User: The target is a thioredoxin from Haloferacales: MTVRLKDFYADWCGPCKTQDPILEELEEDYPEVSFEKVNVDEEQDVANQYQVRSLPTLVVENDDGVVDRFVGVTQREDIEDALAQAGA
The starting binder is a nanobody: QVQLQESGGGLVQAGGSLRLSCAVSGSFDILLAVGWYRQAPGKQREFVASINRVGRTKYRDSVKGRFTISRDNAKNTVYLQMNSLKPEDTAVYYCNAWVAIITGGITLEEYWGQGTQVTVSS

Computed backbone of the complex, before any changes:
């Protein structure tokens, strides 16, 4: 079971900067999870596919599909709960 | 509110050229991706071309080399230069734009134009 976290962001998105260090710490602690950054300016089609309408948006998914999603700056504990739910 | 004003459509002979414009106005902070879709009678709407905020372009294969999309960020206007037009390019062309609205959070919104007719006679 592959667990993935997609971080939808933009370079002009201030709250996305606040989210970044939280994700960087998680990535160190969860080497088995694929952390993917999706720049909505570069990959609008991916953002549309996931119906992203706010930034930042985090999507946690596994081979069975989307497990959870978060809109706005999301704290470590909530993300960890979603990662565990996805099988991490 | 955001408005998309399309212009530049019309009737042209095969092999001719047209330039479509899409001017985006209203209440938004950042103009993101803008693109063109087209729909011929009895057919599904199809992607033609897009240009994102940083200038990266995408094209439908059948228009590559004939159509060029560009943007003027000072005017919030996107252009589609259509050269070497063919009868199969006949359709209503729709502008599609994404904008960002920054109020306390960041919201992304999609808008469509009303369409402009392009007719290519053989």
Where do they meet?

Advisor: All structures and binding changes here are computed, not measured, and numbering runs sequentially along each chain. The site combines target loops, carrying W12, C13 and V52 to L55, with a helical stretch from V40 to N48.

Binder I30, L32, A100 and I102 surround target W12. In CDR2, binder R53 and K58 form salt bridges with target D41 and D45. In CDR3, I106 and L108 pair their backbones with target L55 and R53. This design is the first reference, and any variant that improves on the reference replaces it.

User: Is binding worse with A to F at position 33, R to S at 53 and A to F at 100?

Advisor: Yes, it is predicted to be far worse. The phenylalanines meet target Q44 and W12, as the alanines do. Binder S53 hydrogen-bonds to target D41 but cannot form a salt bridge, and binder K58 loses its bridge too. Lost charge pairing may matter, though no substitution is isolated.

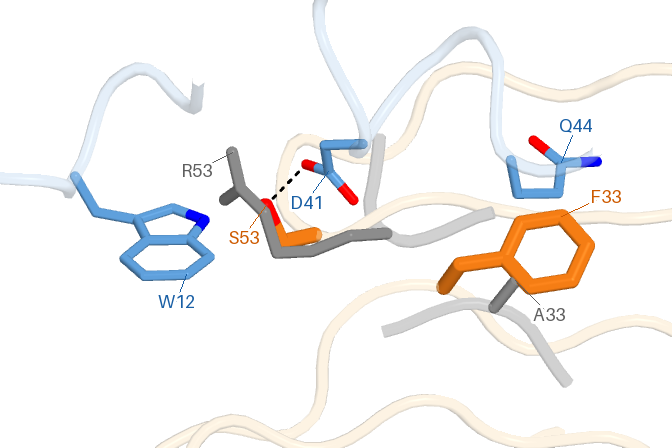
Binder R to S at 53 and A to F at 33 near target W12, D41 and Q44, with old side chains gray, new ones orange and target residues blue. In every panel, a dashed line is a polar contact in that particular model; the text goes by what most predictions agree on, which may be fewer bonds.

User: Does R to L at position 53, with K to G at 58 and L to F at 108, bind more or less avidly?

Advisor: Far less avidly, by prediction, and no reliable complex emerges. Both positive partners of target D41 and D45 are removed, while a ring replaces the leucine against target R53 and L55. Any of these could be responsible.

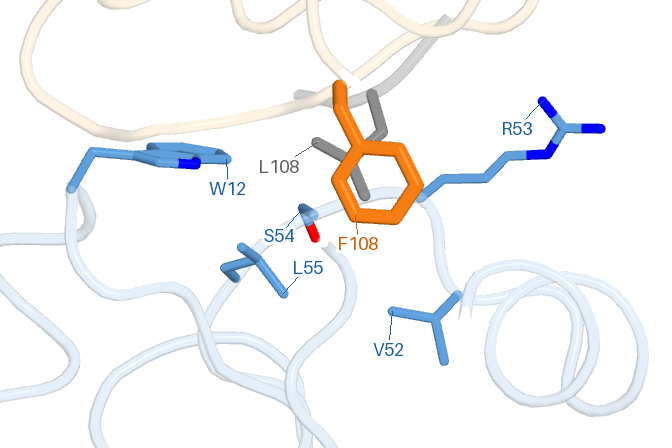
Binder L to F at 108 near target W12 and V52 to L55.

User: Where does G to E at position 105 stand?

Advisor: About level with the reference in predicted binding, so it is not kept. Neither residue at this CDR3 position holds a lasting target contact, which may explain the tolerance. Binder I102 slips off target W12 without evident cost.

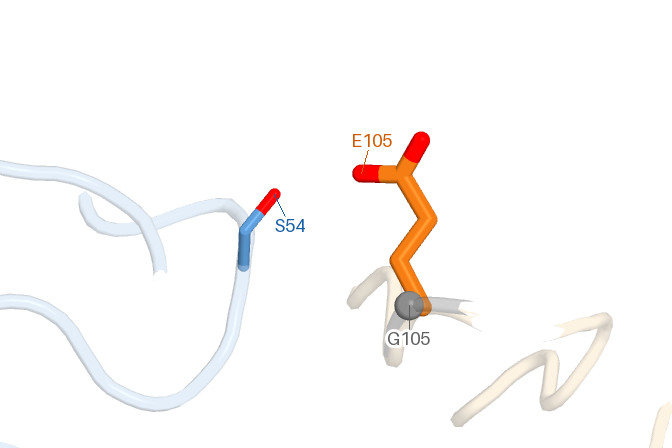
Binder G to E at 105 near target S54.

User: Is binding worse with I to V at position 106, T to L at 107 and L to Y at 108?

Advisor: Yes, far worse in the prediction, with no dependable placement on the target. Binder T107 only grazes target R53 in the reference, but its neighbours supply the backbone pairing. Changing all three may disturb that segment.

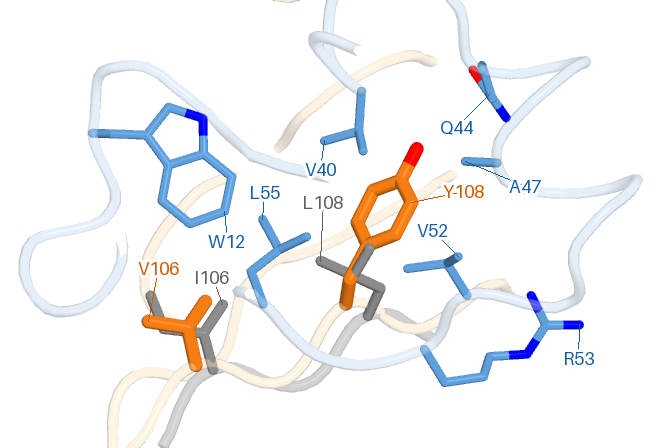
Binder I to V at 106 and L to Y at 108 near target W12, V52, R53 and L55.

User: How avidly does the variant with L to Y at position 32, I to L at 106 and L to W at 108 bind?

Advisor: Far less avidly than the reference, the model predicts, and its position on the target is uncertain. The original residues lie against target W12, C13, R53 and L55. Two added aromatic rings might crowd this surface, but their effects cannot be separated.

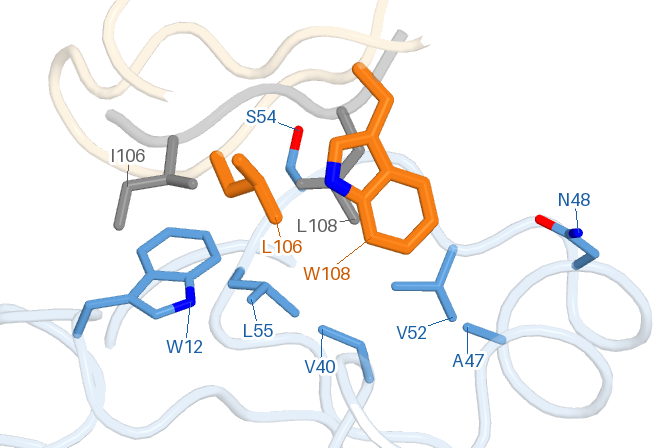
Binder I to L at 106 and L to W at 108 near target W12, V40, V52 and L55.

User: Where does W to Q at position 98 stand?

Advisor: Behind the reference in predicted binding. Binder W98 in CDR3 lies against target Q44, N48 and R53, whereas glutamine only brushes Q44 and N48. A broad ring probably covers these polar side chains in a way a slimmer amide cannot.

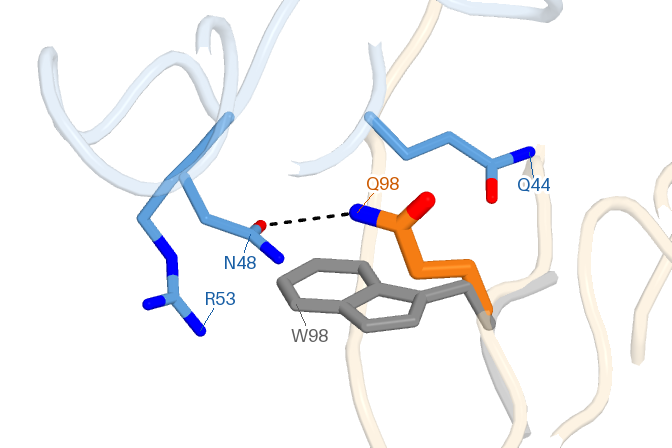
Binder W to Q at 98 near target Q44, N48 and R53.

User: Is binding worse with R to N at positions 53 and 56, plus I to W at 106?

Advisor: Yes, it is predicted to be worse. Binder N53 keeps only a backbone hydrogen bond to target D41, N56 hardly reaches target E42, and the K58 salt bridge disappears. Binder W106 retains the backbone bond to target L55 but no longer nestles against it. Either region could account for the decline.

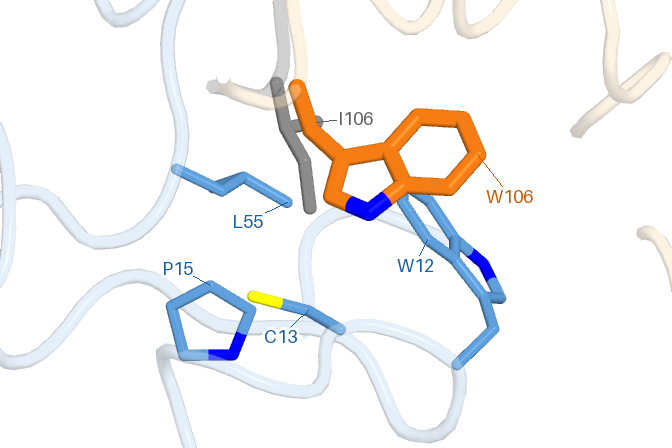
Binder I to W at 106 near target W12, C13, P15 and L55.

User: Does I to V at position 106 alone bind more or less avidly?

Advisor: More avidly, by prediction, and it becomes the reference. Valine preserves the packing on target W12, C13 and L55 and the backbone bond to L55. In CDR2, binder V54 now rests on target D41 and E42, and binder N52 moves its hydrogen bond from the backbone of D41 to that of E42. The smaller side chain may let the whole binder settle better. This also suggests that the earlier variant containing V106 suffers from its changes at 107 or 108.

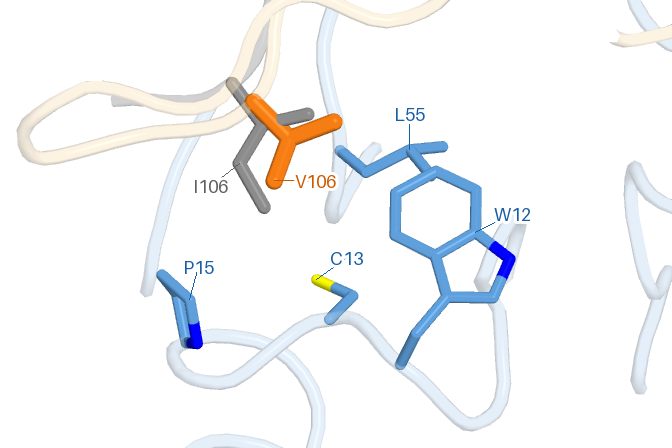
Binder I to V at 106 near target W12, C13, P15 and L55.

User: Where does L to K at position 32 stand against this reference?

Advisor: Far behind in the prediction, with no convincing bound arrangement. Binder L32 in CDR1 only lightly touches target W12, D41 and Q44, so lost contacts explain little. Placing a charge in a partly enclosed spot may be the cost.

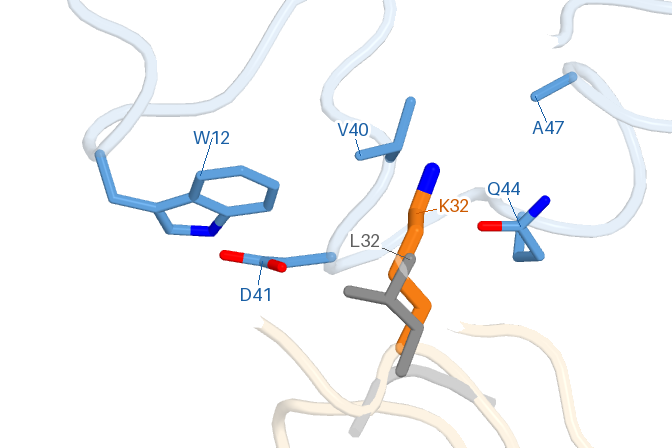
Binder L to K at 32, overlaid on the reference pose, near target W12, V40, D41 and Q44.

User: Is binding worse with R to N at position 53, R to E at 56 and W to L at 98?

Advisor: Yes, far worse, as modelled. Binder N53 gives up the salt bridge to target D41. Binder E56 puts a negative charge beside target E42, where arginine bonds to the backbone. Binder L98 reaches target Q44 but not N48 or R53. Each is a plausible contributor.

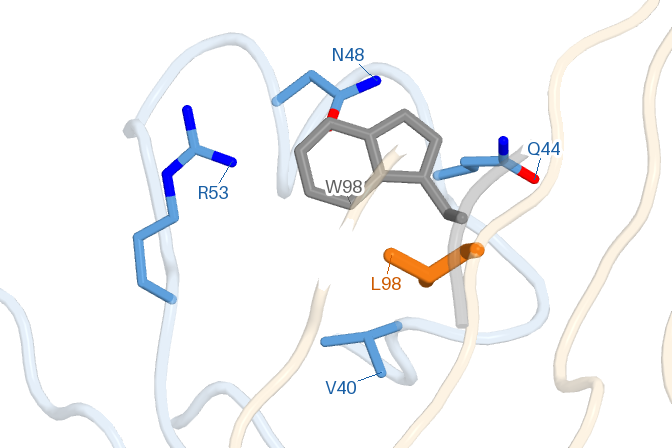
Binder W to L at 98 near target V40, Q44, N48 and R53.

User: Does R to W at position 53 bind more or less avidly?

Advisor: Far less avidly, the model predicts. Tryptophan leans on target W12 and makes a backbone hydrogen bond to D41, but the salt bridge goes, as does binder V54's packing. A new bridge from binder R56 to target E42 does not compensate. This single substitution suggests that arginine's pairing with D41 matters.

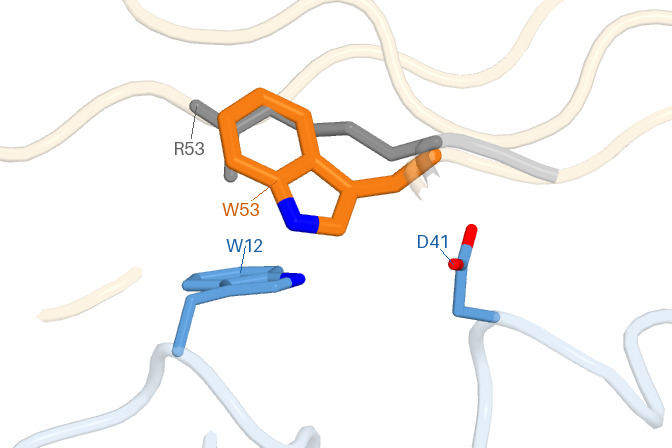
Binder R to W at 53 near target W12 and D41, with the old binder overlaid on the new pose.

User: Where does L to W at position 108 stand?

Advisor: Far behind the reference in predicted binding. Tryptophan keeps leucine's contacts with target R53 and L55, adds V40, V52 and S54, and hydrogen-bonds to the V52 backbone. These gains do not explain the result. The ring may be too bulky, which would fit the earlier variants with aromatics here.

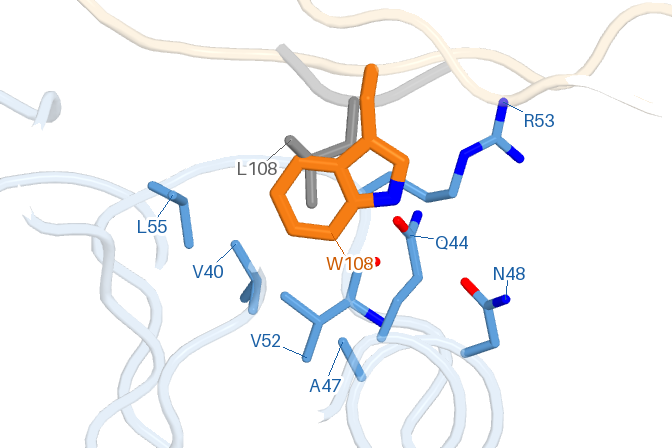
Binder L to W at 108 near target V40, V52, R53 and L55.

User: Is binding worse with A to L at position 33, T to D at 103 and L to I at 108?

Advisor: No, it is predicted to be better, and this variant becomes the reference. Binder L33 extends alanine's packing on target Q44 to D45 as well. Binder I108 preserves leucine's packing and backbone bond, while position 103 has no stable target contact before or after. The longer reach at 33 is a plausible cause, but the credit belongs to the set.

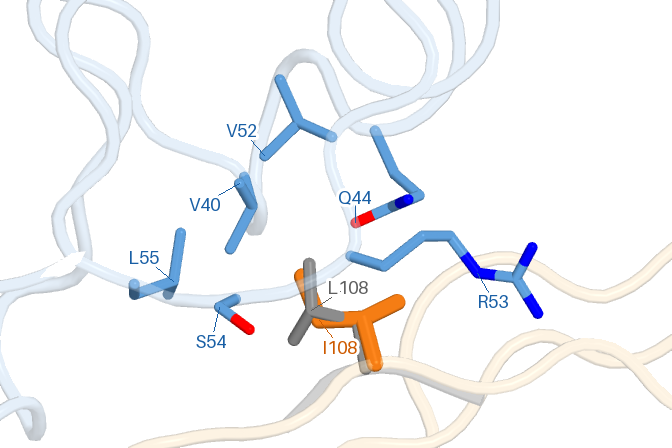
Binder L to I at 108 near target V40, Q44 and V52 to L55.

User: Does L to H at position 33 bind more or less avidly?

Advisor: Far less avidly, by prediction. Histidine still meets target Q44 but loses D45. Binder N52 also lets go of target E42, and binder R53 loses its backbone bond to target D41. A rigid, polar ring may fit poorly here and displace CDR2.

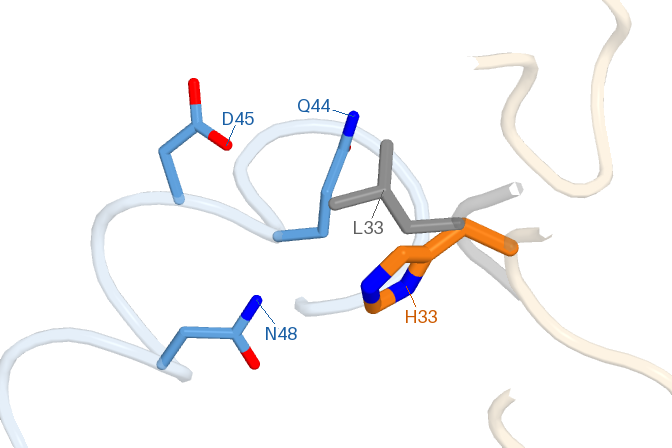
Binder L to H at 33 near target Q44, D45 and N48.

User: Where does L to R at position 33 stand?

Advisor: Far behind the reference in the model. Arginine keeps the contact with target Q44 and forms a salt bridge with D45, yet CDR2 loses the same contacts as with histidine. A compact nonpolar shape seems to count for more here than complementary charge.

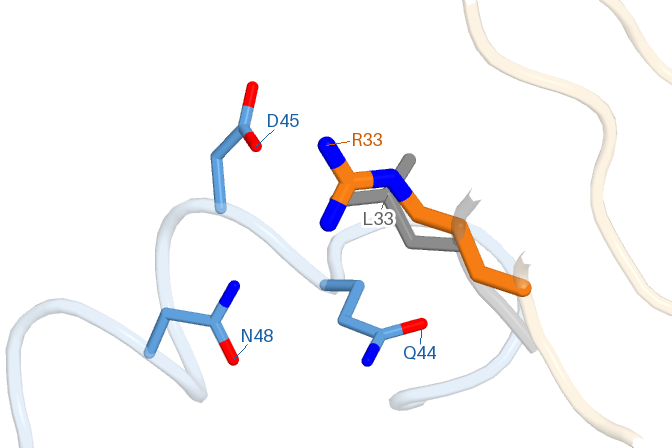
Binder L to R at 33 near target Q44, D45 and N48.

User: Is binding worse with V to M at position 106?

Advisor: Yes, it is predicted to be far worse. Methionine touches the same target residues, W12, C13 and L55, and keeps the backbone bond. Elsewhere, binder L33 leaves target D45, binder I102 leaves W12, and binder R53 loses its backbone bond to D41. The longer chain may shift the binder, consistent with valine outperforming isoleucine.

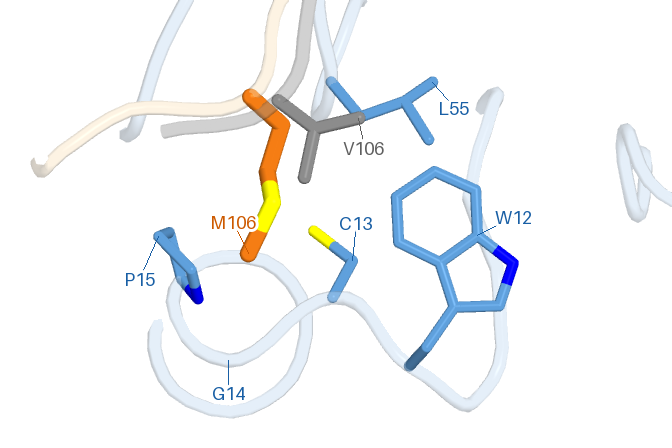
Binder V to M at 106 near target W12, C13, P15 and L55.

User: Does R to Y at position 53, with G to F at 104 and I to V at 108, bind more or less avidly?

Advisor: Far less avidly in the prediction, which finds no trustworthy pose. Tyrosine cannot form a salt bridge with target D41, phenylalanine adds bulk where glycine skims target P15, and valine shortens the side chain against target R53 and L55. Their individual effects remain unresolved.

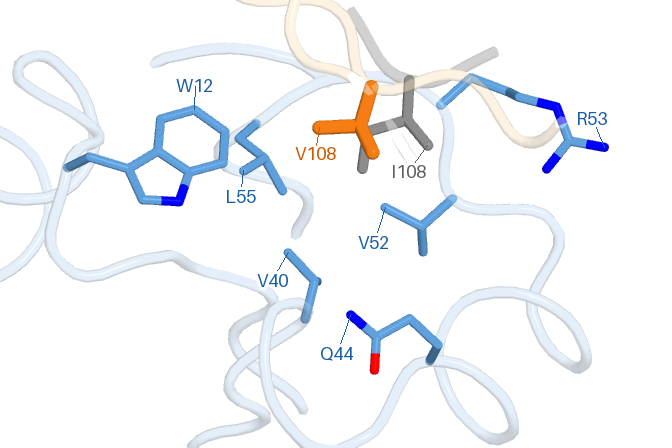
Binder I to V at 108 near target V40, V52, R53 and L55.

User: Which design is best overall?

Advisor: The one combining A to L at position 33, T to D at 103, I to V at 106 and L to I at 108. It is predicted to bind far better than the start, with a confidently modelled interface.

Its sequence is: QVQLQESGGGLVQAGGSLRLSCAVSGSFDILLLVGWYRQAPGKQREFVASINRVGRTKYRDSVKGRFTISRDNAKNTVYLQMNSLKPEDTAVYYCNAWVAIIDGGVTIEEYWGQGTQVTVSS

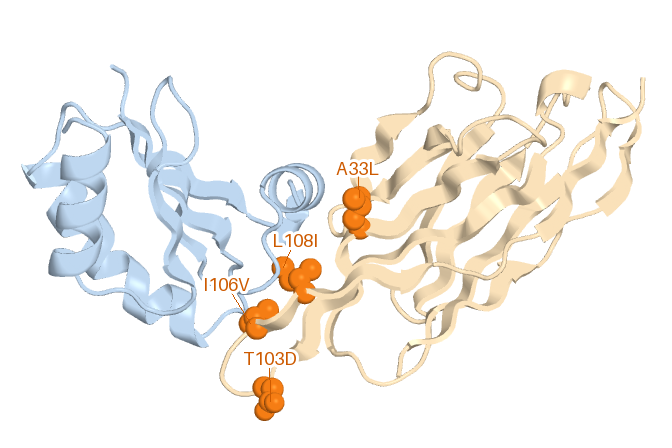
The final complex, with the target pale blue, the binder pale orange and side chains that differ from the start as orange spheres.

User: What does this target want from a binder?

Advisor: The predictions favor a CDR3 that pairs its backbone with target L55 and R53, using a small valine at binder position 106 and isoleucine or leucine at 108. Binder I30, A100 and I102 provide nonpolar cover for target W12, and a broad tryptophan at 98 spans target Q44, N48 and R53.

Along the helix, they favor leucine at binder positions 32 and 33, and arginine at 53 to pair with target D41. The best design also keeps binder K58 against target D45, and N52 and V54 against target E42.

They argue against lysine at 32, histidine or arginine at 33, longer side chains at 106, aromatics at 108, and giving up binder R53 or W98. An added contact or salt bridge appears to be of little use when the side chain making it fits poorly.